# Edits to a minibinder against a BON domain-containing protein

The target is a BON domain-containing protein from Streptomyces atratus.

Target sequence: MHRSALLNAPIRDDAGIREEIESRILAEHFPSARNTIEVTVRNGVVNVSGRIAEADVPRLLAAVEAIDDVTEVVDHLNTVTG

Starting binder sequence: SPDTEILARVEAPVETIDGERVTVPFLFLRRRGRIKMIARVDARYTNRISVDAIRAEARRQRARL

In silico complex, binder last:
């Protein structure tokens, strides 16, 4: 893909990014944690916080970073063991 | 993912709102031509380290890649 094409691509606002993470990632792939994880997006930075099993953290972060619009992630997750 | 390359794992100090220096691990990735950053900030520092402070340090570290 050419650089000029990337400059013209649609860029989602913060709310659109947050909704994709909550609906496509958390609800579909992390249903046991979706009610304990908080996602905020401000100025294009994704913040994830709340409680999640430590074993699930790499998979969650990989899914979030895979979103093309997401370039900066702050991980405040509180990992728990069972 | 097969489209993601790890560029660097670095630890750098970030200052809390009350002046404590906290070592924060940063992971820099390249995915589909874009450099991405994940900062892992211990949950006890939620609301004590501003996003702006994290971003400022990430920019300094990114410049060194």
């Amino acid at each position: 893909m050419h650089r000029s094409a990337l400059l013209n691509a649609p860029i989602r606002d913060d709310a659109g990014i947050r909704e994709e993470i909550e609906s496509r990632i958390l609800a579909e792939h992390f249903p046991s944690a979706r009610n304990t994880i908080e996602v905020t997006v401000r100025n294009g930075v994704v913040n994830v916080s709340g409680r999640i099993a430590e074993a699930d953290v790499p998979r969650l972060l990989a899914a979030v970073e895979a979103i093309d619009d997401v370039t900066e992630v702050v991980d405040h997750l509180n990992t728990v063991t069972g | 993912s097969p489209d993601t390359e790890i560029l660097a794992r670095v630890e750098a100090p970030v200052e809390t709102i009350d002046g404590e220096r906290v070592t924060v691990p940063f992971l820099f990735l390249r995915r589909r031509g874009r450099i991405k950053m994940i900062a892992r900030v211990d949950a006890r520092y939620t609301n004590r380290i501003s996003v702006d402070a994290i971003r400022a340090e990430a920019r300094r570290q990114r410049a060194r890649l």

All structures and binding outcomes described here are computed, and none has been measured.

1. Consider M to P at position 37 with T to F at position 46. Relative to the starting design, the first incumbent, predicted affinity is greatly lowered, and no reliable pose emerges. Binder M37 pairs its backbone with target T71 and V73, whereas binder T46 only grazes target H76. Proline lacks an amide hydrogen and probably breaks the strand pairing, although the two edits are not separated. Neither is kept.

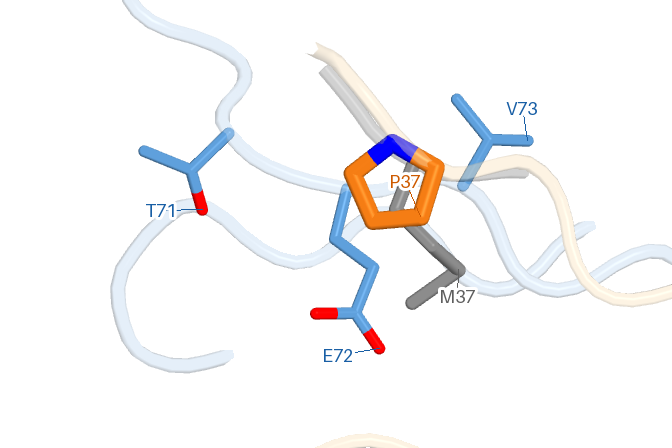
M to P at position 37 beside target T71, E72 and V73, with the old side chain gray, the new one orange and target residues blue. Throughout, dashed lines are the polar contacts of just the one model drawn; the description keeps to bonds found in a majority of the models.

2. The predicted binding verdict on K to N at position 36 with T to I at position 46 is much worse than the incumbent's. Binder K36, on the third strand, hydrogen-bonds to the backbone of target E65, I67 and V70. Asparagine is shorter and uncharged, and may be unable to reach all three. The incumbent stands.

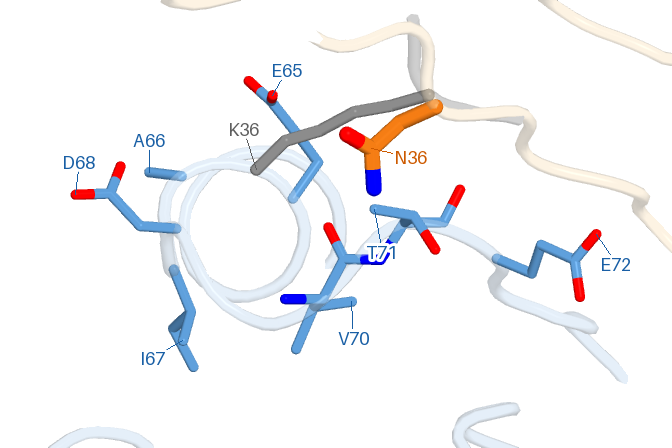
K to N at position 36, laid onto the incumbent's pose, near target E65, I67 and V70.

3. When introduced together, A to K at position 39 and R to N at position 40 severely impair modelled binding and are discarded. Binder A39 pairs with the backbone of target V73 and D75, and binder R40 forms a salt bridge with that aspartate. Asparagine forfeits the charge, while lysine may crowd the paired strands.

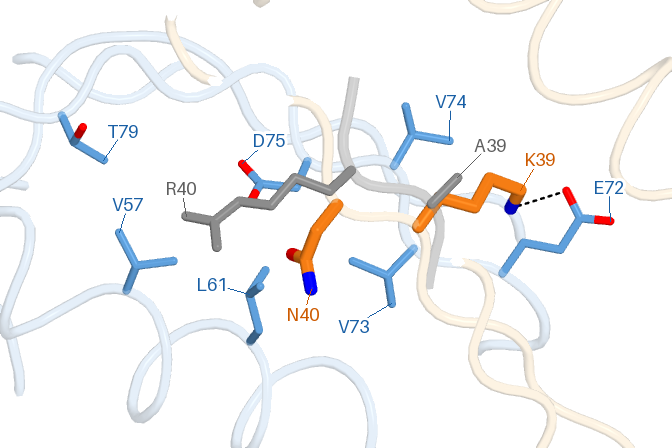
A to K at position 39 and R to N at position 40, with target V73, V74 and D75.

4. R to G at position 31 with I to L at position 35 leaves the predicted hold on the target far looser, so the incumbent remains. Binder R31, on the second strand, rests against target A66 and bonds to its backbone; binder I35 merely brushes target T71. Glycine removes the arginine side chain and could also make the strand less stable.

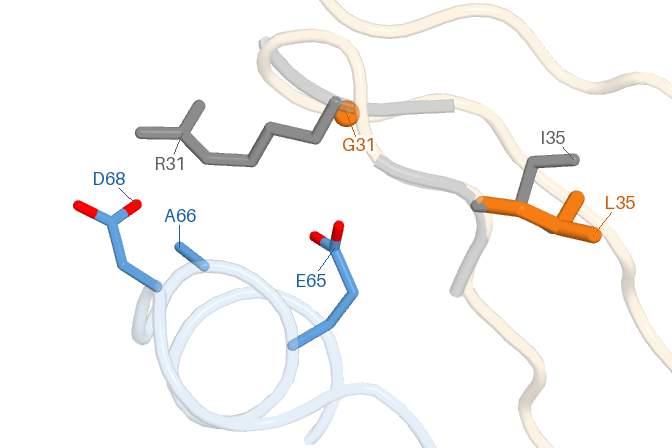
R to G at position 31 and I to L at position 35, with target E65, A66 and D68.

5. Following V to Q at position 41 and R to N at position 55, computed affinity decreases sharply. Binder V41 lies against target V74 and H76, while R55, on the binder's helix, contacts target V45 and forms a salt bridge with E72. A polar group in the valine's place, the lost charge, or both could be responsible. Both edits are dropped.

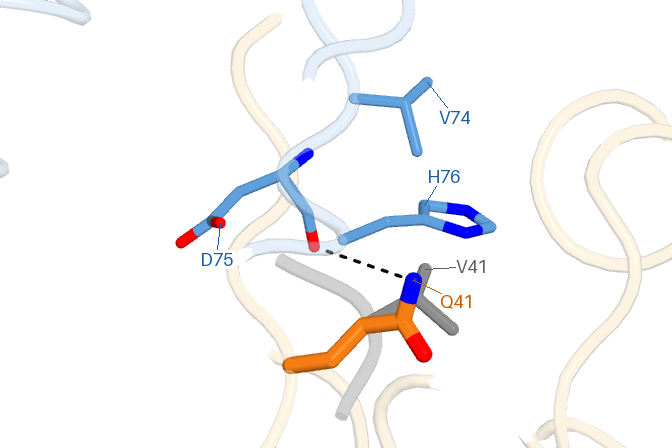
V to Q at position 41, with target V74, D75 and H76.

6. In terms of predicted binding, M to Q at position 37 with R to H at position 55 is a large step backward from the incumbent. Both original residues lean on target E72. Glutamine can still pair through its backbone, so the likelier losses are methionine's nonpolar packing and arginine's reach and charge. The candidate is set aside.

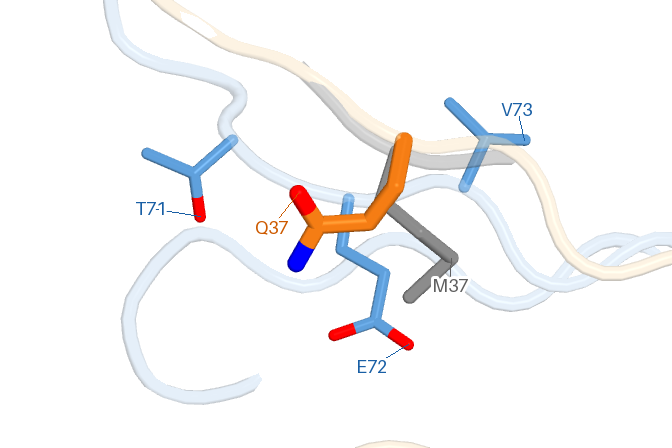
M to Q at position 37, with target T71, E72 and V73.

7. Consider I to M at position 38 with A to K at position 43. Expected affinity falls far below that of the incumbent, which stays. Binder I38 nestles against target L61, E65 and V73, and binder loop residue A43 touches target N78. Flexible methionine may fit this largely nonpolar patch less well than branched isoleucine, though the bulky lysine could also interfere.

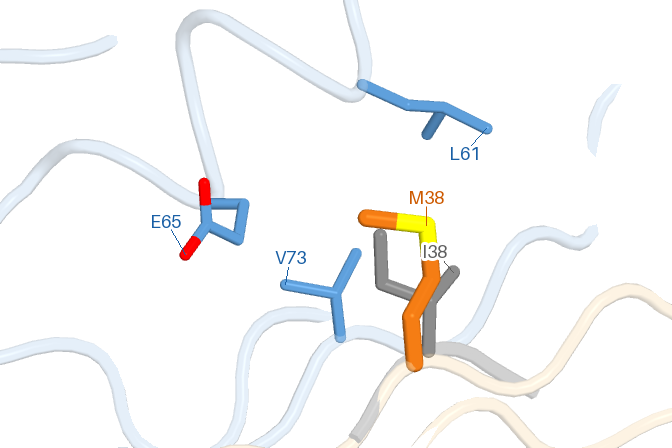
I to M at position 38, with target L61, E65 and V73.

8. For K to H at position 36 with R to N at position 40, the verdict is greatly worsened binding in the model, and neither edit is retained. The binder's third strand gives up two positive charges, one facing the target backbone around I67 and one facing target D75. The shorter, largely neutral replacements probably reproduce neither interaction.

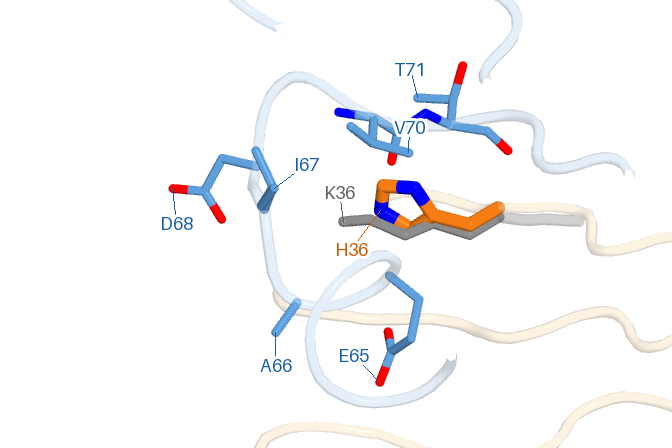
K to H at position 36, laid onto the incumbent's pose, near target E65, I67 and V70.

9. Introducing R to Q at position 32 and V to M at position 51 impairs predicted binding, though a bound pose persists. The salt bridge from binder loop residue R32 to target D68 dwindles to a glancing contact. On the binder's helix, M51 meets target N47 and V74, where valine meets V45. Binder R31 also loses its hydrogen bond to target A66. The new packing apparently fails to repay these losses, and the incumbent holds.

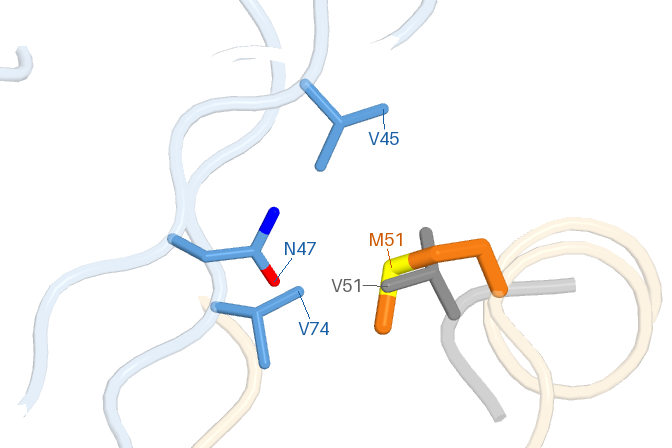
V to M at position 51, with target V45, N47 and V74.

10. K to Q at position 36 with Q to R at position 61 leaves the modelled grip much looser and is rejected. Binder Q61, on the helix, has no lasting target contact, so suspicion falls on position 36. Glutamine can donate hydrogen bonds, but a neutral amide may suit a cluster of backbone carbonyls less well than lysine's ammonium group.

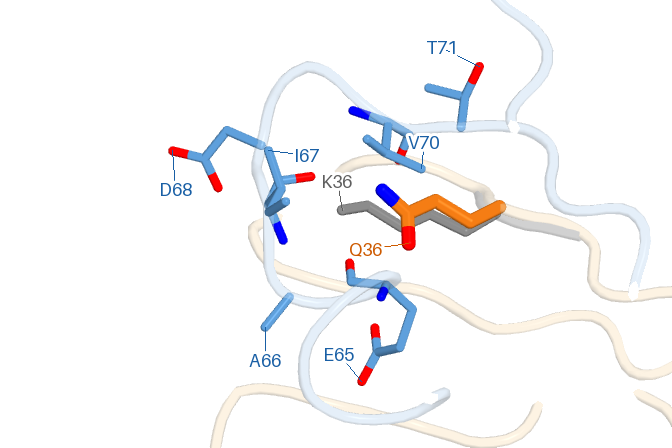
K to Q at position 36, laid onto the incumbent's pose, near target E65, I67 and V70.

11. After K to L at position 36 and R to Q at position 55, predicted affinity decreases steeply. Leucine's side chain cannot hydrogen-bond to the target backbone, and glutamine cannot form a salt bridge with target E72. The binder's strand and helix thus probably each lose an anchor. The incumbent is unchanged.

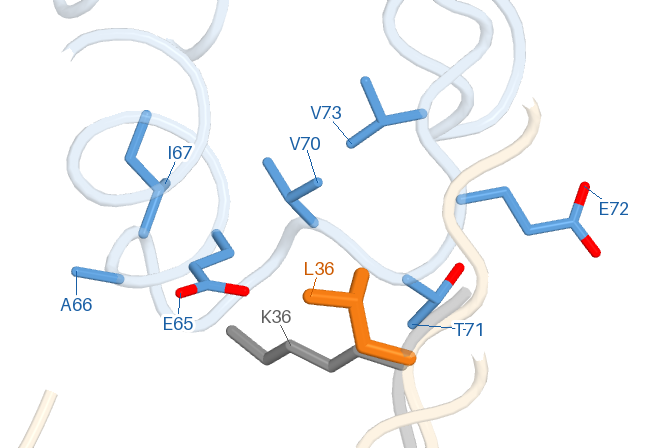
K to L at position 36, with target E65, I67, V70 and T71.

12. M to A at position 37 with A to Y at position 39 is a major setback for computed binding and is not adopted. Both positions pair with the target backbone between T71 and D75. Alanine would offer target E72 less packing surface, and tyrosine may be too large for the strands to close together.

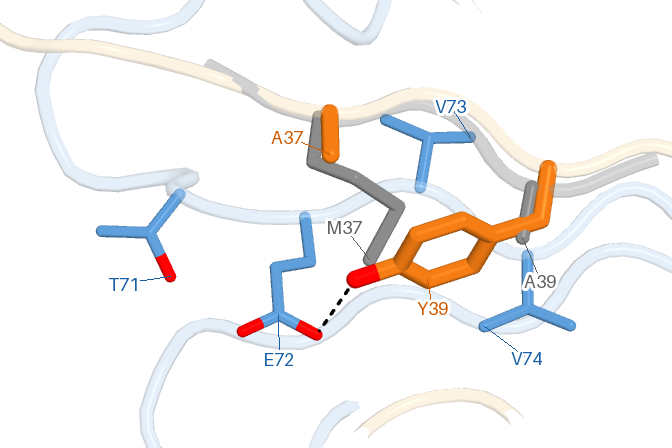
A to Y at position 39 and M to A at position 37, with target T71, E72, V73 and V74.

13. Consider R to H at position 32 with K to A at position 36. Predicted affinity is drastically lowered, and the incumbent stays. Histidine is unlikely to preserve the salt bridge to target D68, and alanine offers none of lysine's side-chain hydrogen bonds. Every replacement of binder K36 so far leaves the pose uncertain, which suggests that it matters, although each comes with a second edit.

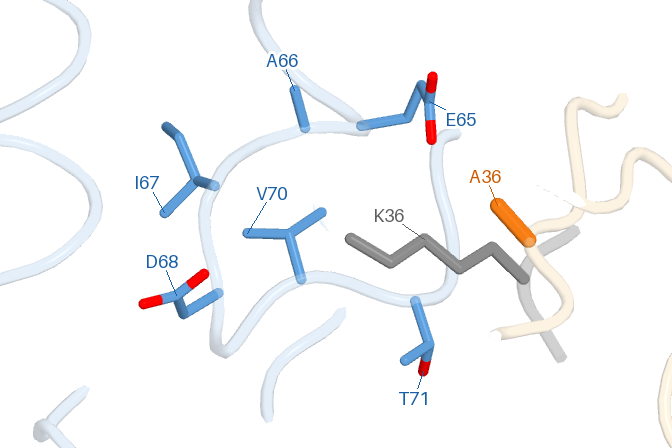
K to A at position 36, with target E65, I67, D68 and V70.

14. The modelled verdict on L to D at position 29 with V to L at position 41 is far weaker binding, so both edits are abandoned. Binder L29 rests on target E65, which an aspartate would be expected to repel. Leucine keeps position 41 nonpolar, but its different shape may fit poorly against target V74 and H76.

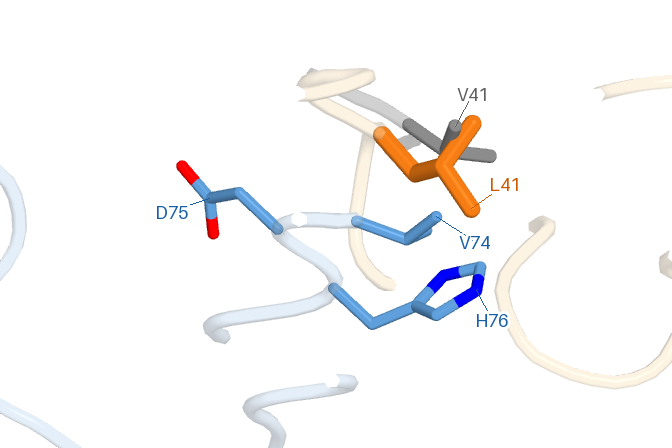
V to L at position 41, laid onto the incumbent's pose, near target V74, D75 and H76.

15. When introduced together, A to P at position 43 and R to A at position 64 improve predicted binding, and this candidate becomes the incumbent. Binder P43 touches target N78 as alanine does, helix position 64 has no persistent target contact before or after, and binder V41 loses a backbone hydrogen bond to target H76. These contacts do not explain the gain, though proline may stiffen the loop.

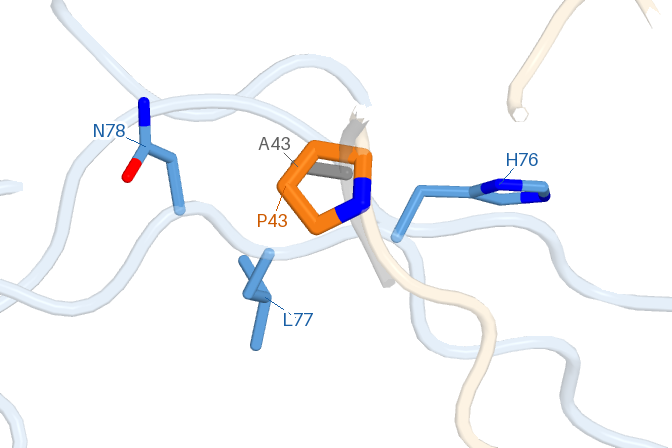
A to P at position 43, with target H76, L77 and N78.

16. R to N at position 34 with R to V at position 40 leaves the expected hold far looser than that of the new incumbent, which is retained. Binder R34 bonds to the backbone of target D68, and binder R40 lies against target D75 in a salt bridge. Shorter, neutral side chains probably serve these acidic sites poorly.

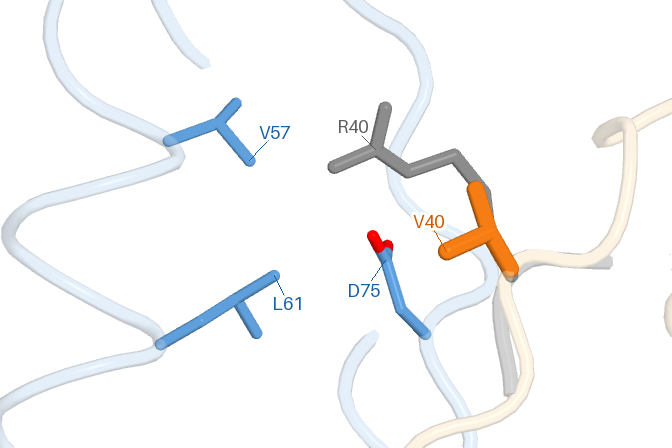
R to V at position 40, laid onto the incumbent's pose, near target V57, L61 and D75.

17. Following I to V at position 38 and R to Q at position 40, computed affinity decreases greatly, and neither edit goes forward. Valine keeps isoleucine's branching but may underfill the space beside target L61 and V73. Glutamine, like the other replacements of binder R40, removes the charge opposite target D75. Their separate contributions are unknown.

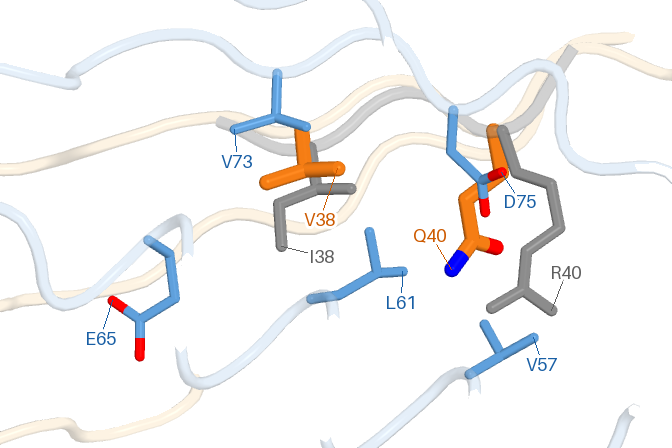
I to V at position 38 and R to Q at position 40, laid onto the incumbent's pose, near target L61, V73 and D75.

18. In terms of predicted binding, P to G at position 25 with N to D at position 47 is an improvement over the incumbent, and both edits are kept. Neither position, on the second strand and in a loop respectively, engages the target steadily before or after. Elsewhere, binder R40 gains a hydrogen bond to the backbone of target L77, binder P43 settles against that leucine, and binder I54 regains contact with target V74. An indirect adjustment of the fold is plausible, but neither edit can be credited alone.

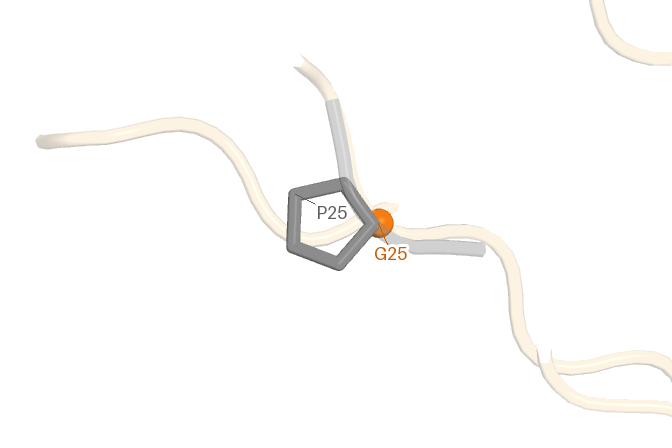
P to G at position 25, with no target residue near enough to be drawn.

The best design is candidate 18, predicted to bind far better than the start. It carries P to G at position 25, A to P at position 43, N to D at position 47 and R to A at position 64.

Final binder sequence: SPDTEILARVEAPVETIDGERVTVGFLFLRRRGRIKMIARVDPRYTDRISVDAIRAEARRQRAAL

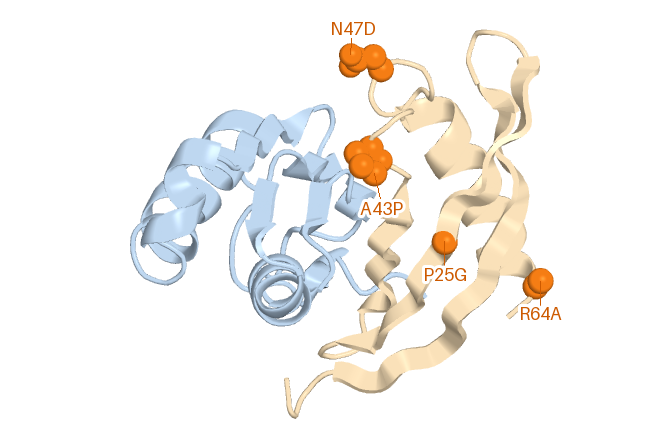
The final complex, with the target pale blue, the binder pale orange and side chains that differ from the start as orange spheres.

The predictions favor a binder strand that pairs with target T71 to D75 through positions 37, 39 and 41. Because edits come in pairs, the side-chain preferences are inferred: methionine at 37, isoleucine at 38 against target L61 and V73, a small residue at 39 and valine at 41. Long, positive side chains surround this core, with binder K36 addressing the target backbone at E65, I67 and V70, binder R31, R32 and R34 gathering around target D68, and binder R40 and R55 meeting target D75 and E72 respectively. Binder V51 and I54 add nonpolar packing against target V45 and V74.

The predictions disfavor removing those charges, placing proline or extra bulk in the pairing strand, and setting an acid opposite target E65. The favored edits lie outside that strand, at the edge of the interface or away from it, and leave its side chains intact.